Editing a minibinder against a Klebsiella RtcR family protein

The surface covered by the binder combined a largely nonpolar helical patch with the exposed edge of a strand. It belonged to an RNA repair transcriptional activator of the RtcR family from Klebsiella pneumoniae, possibly a single domain of that protein. All structures and binding outcomes here were computed, and none was measured.

Target sequence: MMKRSVAIGLSAAHLNRAGRGAARGKKGRASIGLCQQPALLTGRLELIRGNDARDLGLAERIRADIAAVSPHTEVRLQQMELRNPWDFEEVYGALHDFVSAYPFDTEREDYLVHITTGTHVAQICWFLLTEARYLPARLVQTSPSRRK

Starting binder, 65 residues: MSKKELLAALAEKISEVIDKNFGGGDVHIISNSEYTSIMREAVEKFSPSERKLFEAVLKFLEELR

Backbone model:
């Protein structure tokens, strides 16, 4: 029996390791790249975005780009407020609240959490949540096909 | 250095180790044990006093197993 693959990840708009998005580290490209991976066959992406209009606009653009390259991937936009994405306690609490409210269905779905997007604090928080079993997911890292 | 600053530095070092080990491929599913090994490698780049701060985090992770 093949379970539907569901990925969960932060949009690059509000959590960016490099700060500014150059074209090569452009916000959201990692999420698009995730959905292009034939080995993953992502059926749904829970794309967590920030609450302001700029964050929504970026998330909508990511969703449109994914629709163009992976039309079978359902993209759901999810909101999360992070005032300081480098604050460990705030990020852990916000991610914990999100996964606690999420209706996981592990009988029908396999979950991957995309640790590539967001800050390095968020990456550790995703790991801690999976290790603590609050998040029934495996970690997935994607590399942009950068030439630099 | 504060606890928050040390955790941020640890996360940055972990990201460097991940990039080194996985930067050549397109996608990697990382097991929790692999991530823990990566974290331990990253922690070794810090001074003994800084590593003491991280020991509570690592012990917490061991207890969650």
């Amino acid at each position: 029996m093949m379970k539907r693959s569901v990925a969960i990840g932060l949009s690059a708009a509000h959590l960016n390791r490099a700060g500014r998005g150059a074209a090569r580290g452009k916000k959201g490209r990692a999420s698009i790249g995730l959905c292009q991976q034939p080995a993953l066959l992502t059926g749904r992406l829970e794309l967590i975005r920030g609450n302001d209009a700029r964050d929504l606009g970026l998330a909508e653009r990511i969703r449109a780009d994914i629709a163009a390259v992976s039309p079978h991937t359902e993209v759901r936009l999810q909101q999360m407020e992070l005032r300081n994405p480098w604050d460990f306690e705030e990020v852990y609490g916000a991610l914990h609240d999100f996964v606690s409210a999420y209706p996981f269905d592990t009988e029908r779905e396999d979950y991957l959490v995309h640790i590539t997007t967001g800050t390095h604090v968020a990456q550790i928080c995703w790991f801690l949540l999976t290790e603590a079993r609050y998040l029934p997911a495996r970690l997935v890292q994607t590399s942009p096909s950068r030439r630099k | 250095m504060s606890k928050k600053e040390l955790l941020a530095a640890l996360a940055e070092k972990i990201s460097e180790v991940i990039d080194k080990n996985f930067g050549g491929g397109d996608v990697h599913i990382i097991s929790n044990s692999e991530y823990t090994s990566i974290m331990r490698e990253a922690v070794e780049k810090f001074s003994p006093s800084e590593r003491k701060l991280f020991e509570a985090v690592l012990k917490f992770l061991e207890e969650l197993r």

At the start, the binder's three helices lay against target Phe88 and the helical stretch from His120 to Glu131. Its short strand and the preceding loop ran alongside target Leu139 to Ser143. Each design was made from, and compared with, the best one so far, called the reference.

1. As a result of changing threonine 36 to aspartate, in the binder's second helix, predicted affinity decreased. The threonine had only grazed target Phe127, and the variant could not be placed on the target with confidence. So marginal a contact did little to explain the loss, and the edit was dropped.

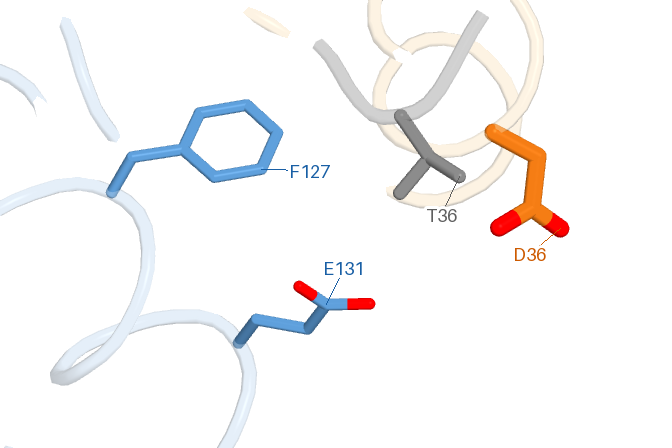
Threonine 36 to aspartate near target Phe127 and Glu131, with the old side chain gray, the new one orange and target residues blue. Throughout, dashed lines are the polar contacts of just the one model drawn; some don't hold up in repeat predictions, and the text doesn't count them.

2. The binder's first helix was altered by changing alanine 8 to glycine, and its modelled grip stayed about as it was. The alanine's backbone had hydrogen-bonded to target His120, whereas the glycine made no consistent contact. That bond apparently contributed little. The reference stood.

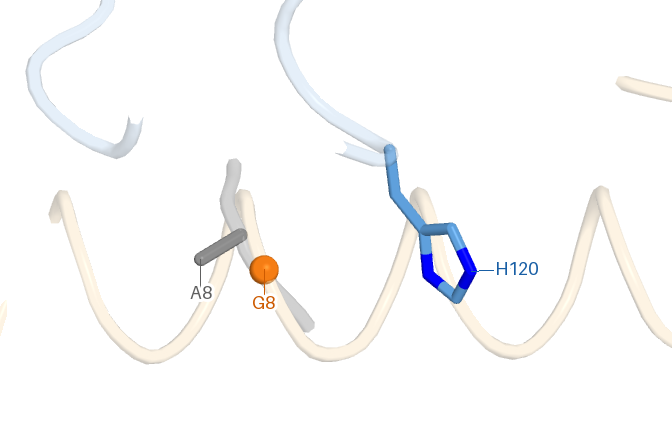
Alanine 8 to glycine beside target His120.

3. For tyrosine 35 to leucine, in the second helix, the predicted outcome was a loss of affinity. The tyrosine had packed against target Gln123, Phe127 and Leu139 and hydrogen-bonded to Gln123. Leucine is shorter and has neither ring nor hydroxyl, which may be why no reliable pose emerged. Tyrosine was retained.

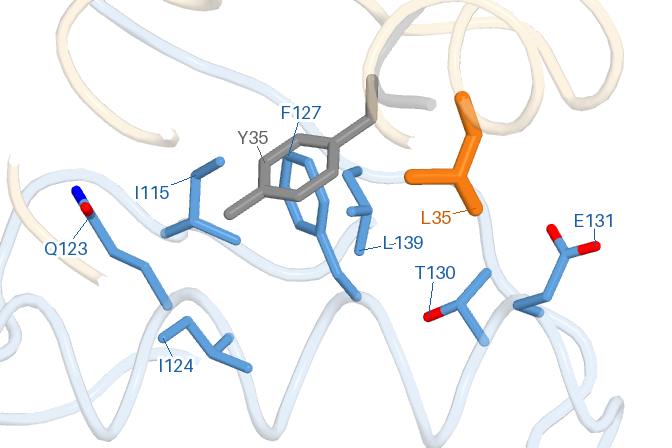
Tyrosine 35 to leucine among target Gln123, Phe127 and Leu139.

4. Changing leucine 64 to glutamine, in the third helix, was expected to leave binding much as it was. Both side chains rested on target Glu131, and binder Ile29 picked up a contact with target Leu40. This end of the helix seemed to accept a polar side chain as readily as a greasy one, but the edit was not kept.

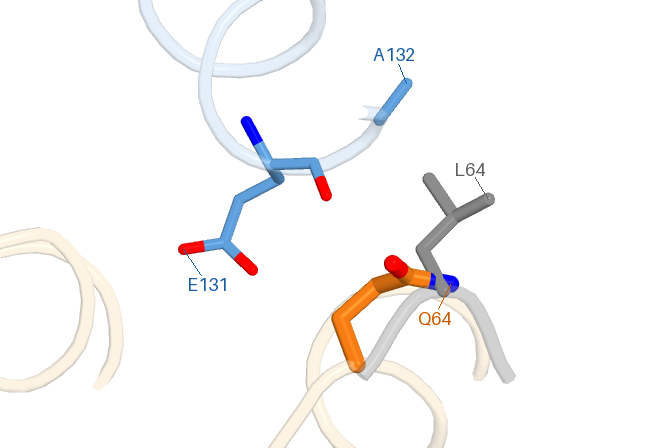
Leucine 64 to glutamine beside target Glu131 and Ala132.

5. By the model's reckoning, the tyrosine 35 to phenylalanine variant was a far weaker binder than the reference. It had no trustworthy pose, although it kept the ring that had lain against target Gln123, Phe127 and Leu139. Phenylalanine and leucine both lack the hydroxyl, so the hydrogen bond to Gln123 was probably important. Why phenylalanine suffered more was unclear, and tyrosine stayed.

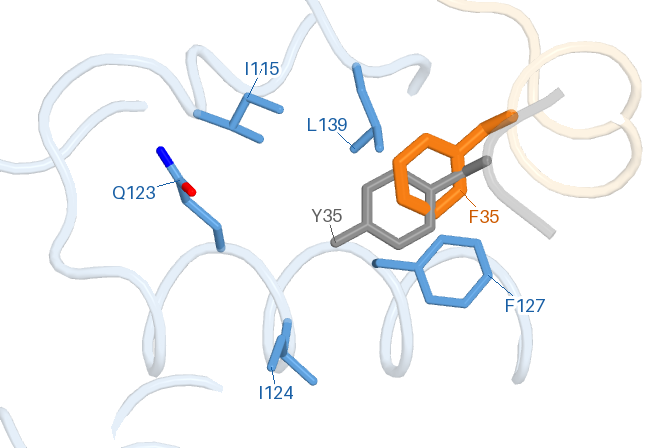
Tyrosine 35 to phenylalanine among target Gln123, Phe127 and Leu139.

6. Following the edit of glycine 25 to serine, in the loop before the binder's strand, the modelled complex showed essentially unchanged binding. The glycine's backbone hydrogen bond to target Ser143 gave way to a glancing contact. The loop evidently did not depend on that bond, and the reference was unchanged.

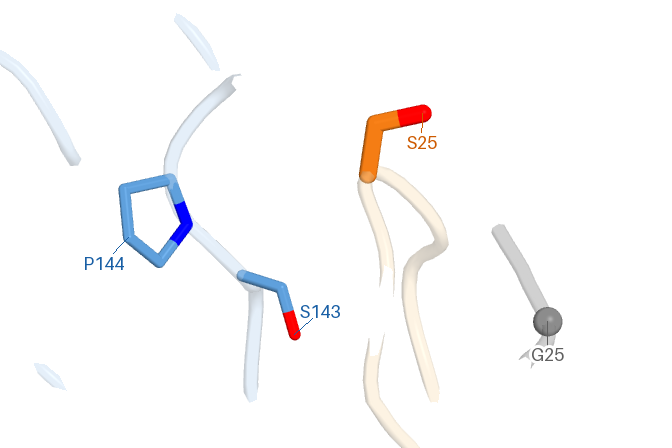
Glycine 25 to serine near target Ser143 and Pro144, with the old binder laid onto the new pose.

7. With glycine 23 to asparagine in the loop and leucine 61 to asparagine in the third helix, predicted affinity fell. The glycine had just brushed target Ser143, while the leucine had packed on target Phe127 and Leu128. The variant's placement was uncertain. A polar amide on that nonpolar patch was a plausible cause, but the edits could not be judged separately, and both were discarded.

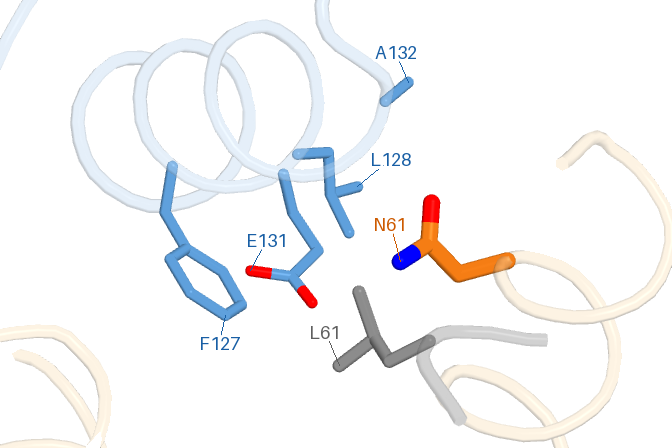
Leucine 61 to asparagine near target Phe127 and Leu128, with the variant laid onto the earlier pose.

8. Changing valine 27 to serine, in the strand, left the binder's computed hold about the same. The valine had touched target Gln37, Leu40 and Thr142, and the smaller serine reached only Gln37. Elsewhere, binder Glu12 met target His120, binder Ser15 hydrogen-bonded to target Gln123, and binder Ile29 reached target Leu40. These gains may have offset the lost packing. The edit was not adopted.

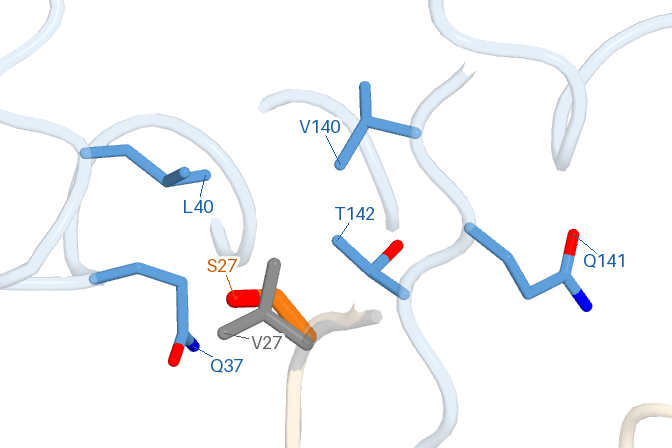
Valine 27 to serine beside target Gln37, Leu40 and Thr142.

9. For aspartate 26 to serine in the loop, together with histidine 28 to lysine in the strand, the prediction was a gain of affinity. Both positions kept their backbone hydrogen bonds, to target Ser143 and Gln141 respectively. Binder Arg65 now packed on target Glu131, and the contacts of binder Glu12 and Ser15 seen in design 8 reappeared. The pair made this segment more positive, but neither edit could be credited alone. This became the reference.

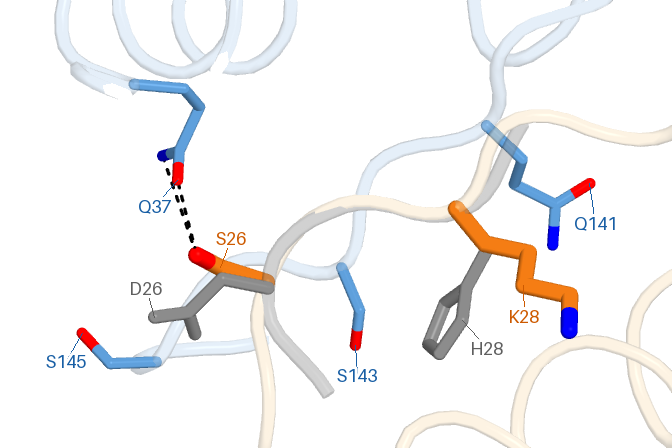
Aspartate 26 to serine and histidine 28 to lysine along target Gln141 and Ser143.

10. Alanine 8 to glycine, made on the new reference, was expected to make little difference to binding. Alanine and glycine alike only skimmed target His120, so the methyl group seemed to have little to do at the interface. Alanine stayed.

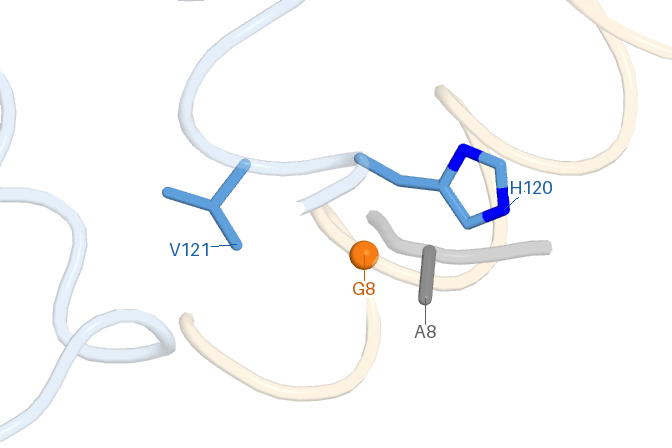
Alanine 8 to glycine near target His120 and Val121.

11. The isoleucine 18 to asparagine variant, altered in the first helix, was modelled as a much weaker binder. The isoleucine had packed against target Gln141, and without it no dependable pose was found. Although glutamine has a polar tip, its methylene groups offer a surface for nonpolar packing, which asparagine would probably cover poorly. The edit was set aside.

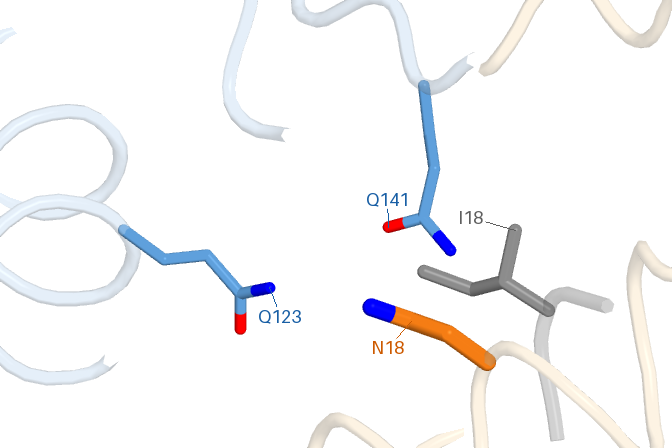
Isoleucine 18 to asparagine near target Gln123 and Gln141, with the variant laid onto the earlier pose.

12. After isoleucine 18 to leucine, the complex showed about the same predicted binding. Packing on target Gln141 became light contact with target Ile115, Gln123 and Gln141, and binder Val27 lost touch with target Thr142. Taken with the asparagine result, this suggested that nonpolar bulk mattered more here than exact shape. The reference kept isoleucine.

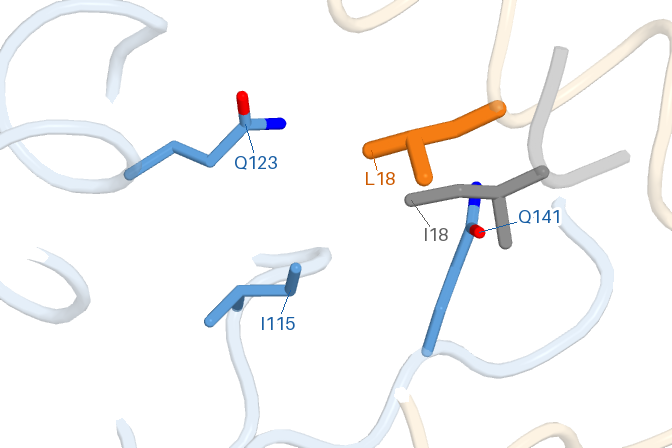
Isoleucine 18 to leucine among target Ile115, Gln123 and Gln141.

13. As a result of changing phenylalanine 60 to tyrosine, in the third helix, computed affinity dropped sharply. The phenylalanine had packed on target Tyr92 and Leu128, and the variant had no convincing pose. The added hydroxyl may have been crowded, or buried without a partner, in this nonpolar spot. Phenylalanine was retained.

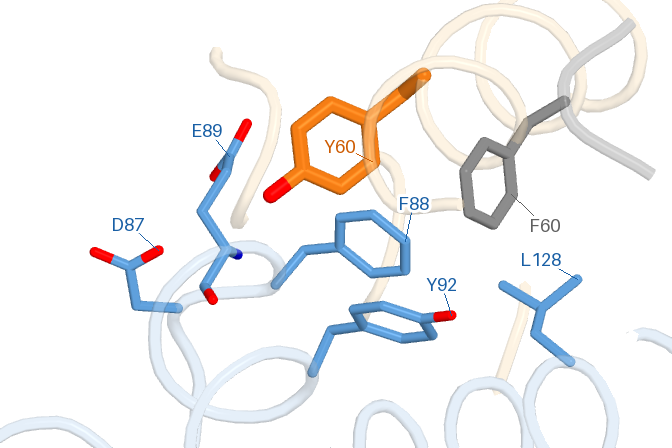
Phenylalanine 60 to tyrosine near target Phe88, Tyr92 and Leu128, with the variant laid onto the earlier pose.

14. The first helix was altered by changing alanine 11 to glycine, and the binder's predicted grip tightened. The alanine had packed on target His120 and Ile124. The glycine instead made a backbone hydrogen bond to target Gln123, while binder Leu10 came onto Ile124. Glycine usually costs helix stability, but losing the methyl perhaps let the helices sit closer. This design became the reference.

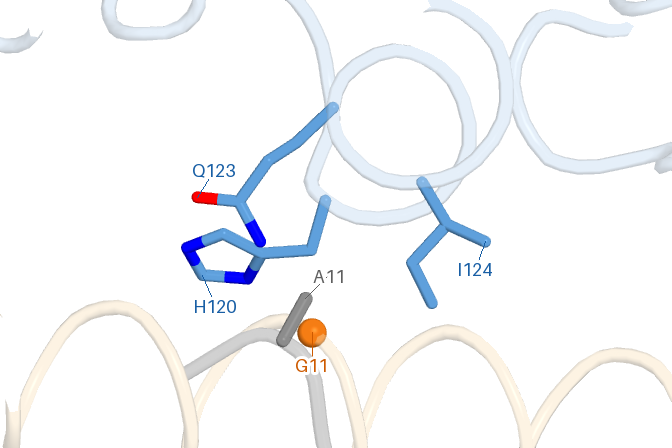
Alanine 11 to glycine against target His120, Gln123 and Ile124.

15. For lysine 4 to asparagine, early in the first helix, the model forecast a gain of affinity. The lysine had packed on target Asp87 and formed a salt bridge with it. The asparagine packed on target Trp86 and Asp87 and hydrogen-bonded to Asp87 and the backbone of Phe88. A short amide, able to donate and accept, apparently fitted better than a long, flexible cation. Binder Ile30 also gained packing on target Gln141, while binder Ile29 left target Val140. The edit was carried forward.

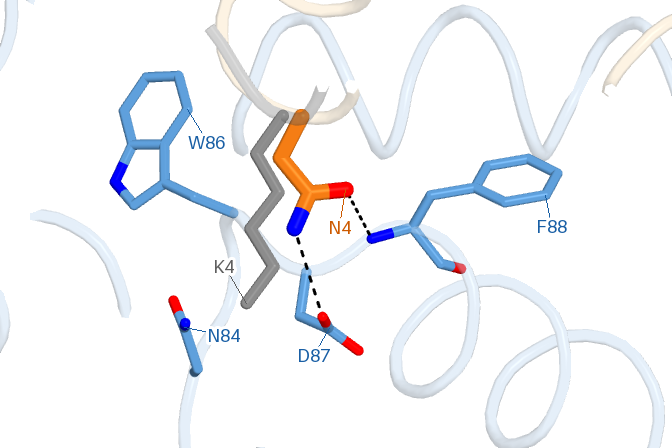
Lysine 4 to asparagine beside target Trp86, Asp87 and Phe88.

16. Alanine 8 to glycine, on this reference, was expected to leave binding roughly as it was. The alanine now packed on target Trp86, whereas the glycine lightly touched target Trp86, His120 and Val121. Even with a packing partner, the methyl seemed dispensable. The reference stood.

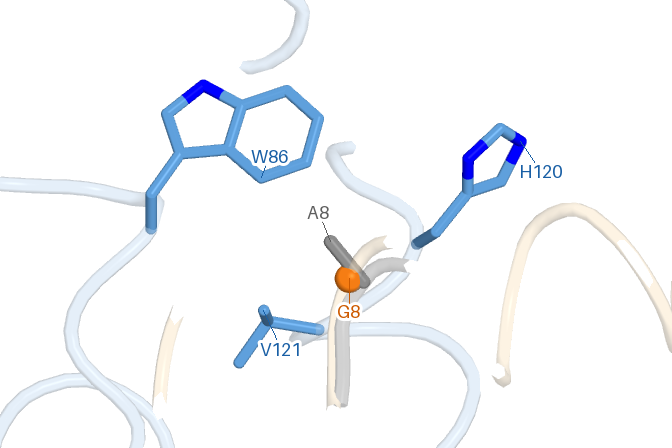
Alanine 8 to glycine among target Trp86, His120 and Val121.

17. By the model's reckoning, the threonine 36 to aspartate variant was a stronger binder than the current reference. The threonine had grazed target Phe127 and Glu131, and the aspartate grazed only Phe127. Binder Tyr35 gained packing on target Ile115, as did binder Phe60 on target Phe88. Binder Asn32 traded its hydrogen bond with target Glu131 for packing, and binder Ile30 lost its packing on target Gln141. Since the same edit had lowered predicted affinity in design 1, its effect was probably indirect and dependent on the intervening edits. This became the reference.

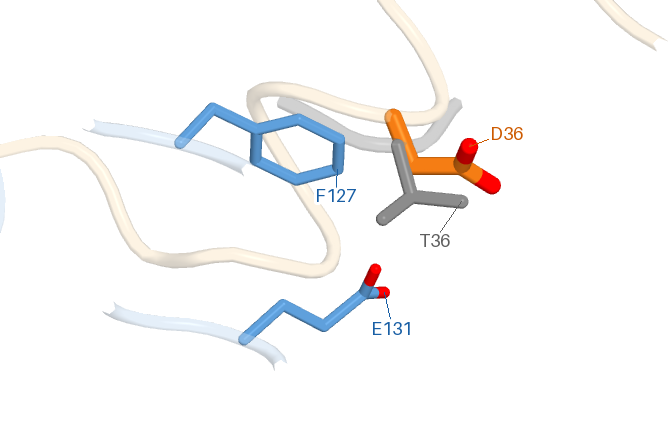
Threonine 36 to aspartate near target Phe127 and Glu131.

18. Following lysine 28 to glutamate, in the strand, the modelled complex showed impaired binding. The backbone hydrogen bond to target Gln141 survived, though binder Phe22 lost its packing on target Thr142. The charge reversal may have mattered, but the contacts gave no clear reason. Lysine stayed.

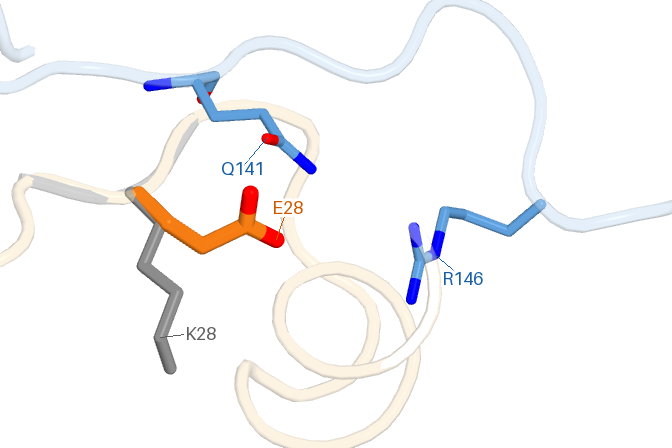
Lysine 28 to glutamate near target Gln141 and Arg146.

19. With isoleucine 30 to serine in the strand and asparagine 32 to lysine in the second helix, predicted affinity fell steeply. The isoleucine had paired its backbone with target Leu139. The asparagine had hydrogen-bonded to target Thr130 and packed on Thr130 and Glu131. The variant could not be confidently positioned. Serine might have loosened the strand, or lysine might have been too long for its site, but neither was tried alone. Both were dropped.

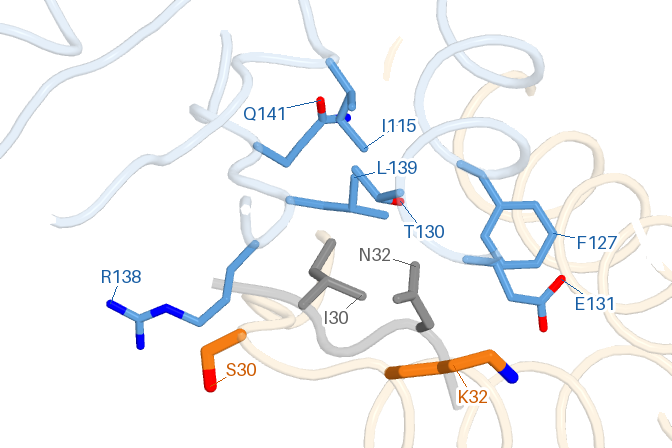
Isoleucine 30 to serine and asparagine 32 to lysine near target Thr130, Glu131 and Leu139, with the variant laid onto the earlier pose.

Design 17 was the best overall, with a confidently modelled interface and far better predicted binding than the start. It carried lysine 4 to asparagine, alanine 11 to glycine, aspartate 26 to serine, histidine 28 to lysine and threonine 36 to aspartate.

Final binder: MSKNELLAALGEKISEVIDKNFGGGSVKIISNSEYDSIMREAVEKFSPSERKLFEAVLKFLEELR

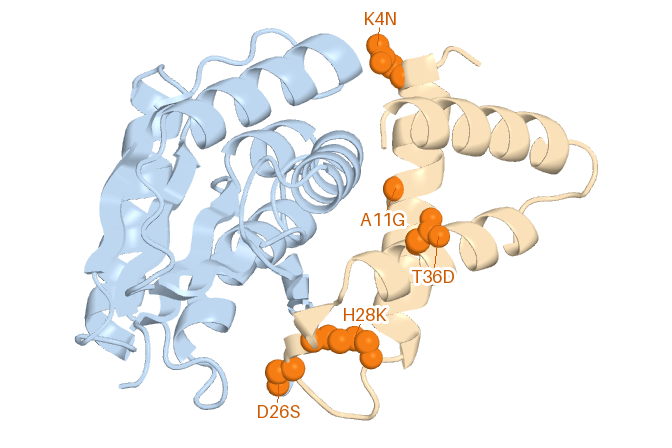
The final complex, with the target pale blue, the binder pale orange and side chains that differ from the start as orange spheres.

The predictions favored a binder that paired its backbone with target Leu139, Gln141 and Ser143, through binder positions 30, 28 and 26, while covering target Phe88, Ile124, Phe127 and Leu128 with nonpolar side chains such as binder Leu7, Leu10, Met39, Phe60 and Leu61. Target Gln123 was a focus for hydrogen bonds, from binder Gly11, Ser15 and Tyr35. On the binder, the model preferred tyrosine at 35, isoleucine or leucine at 18, glycine at 11, and asparagine at 4 to meet target Asp87 and Phe88. Serine 26 and lysine 28 helped as a pair, and aspartate 36 helped only in the later background. Positions 8, 25, 27 and 64 tolerated the substitutions tried.

The predictions argued against removing the hydroxyl at binder position 35, adding one at 60, or placing asparagine at 18 or glutamate at 28. They also disfavored the paired edits at 23 and 61 and at 30 and 32, so the safer choice was to keep Leu61 on the nonpolar patch, Ile30 in the strand and Asn32 against target Thr130.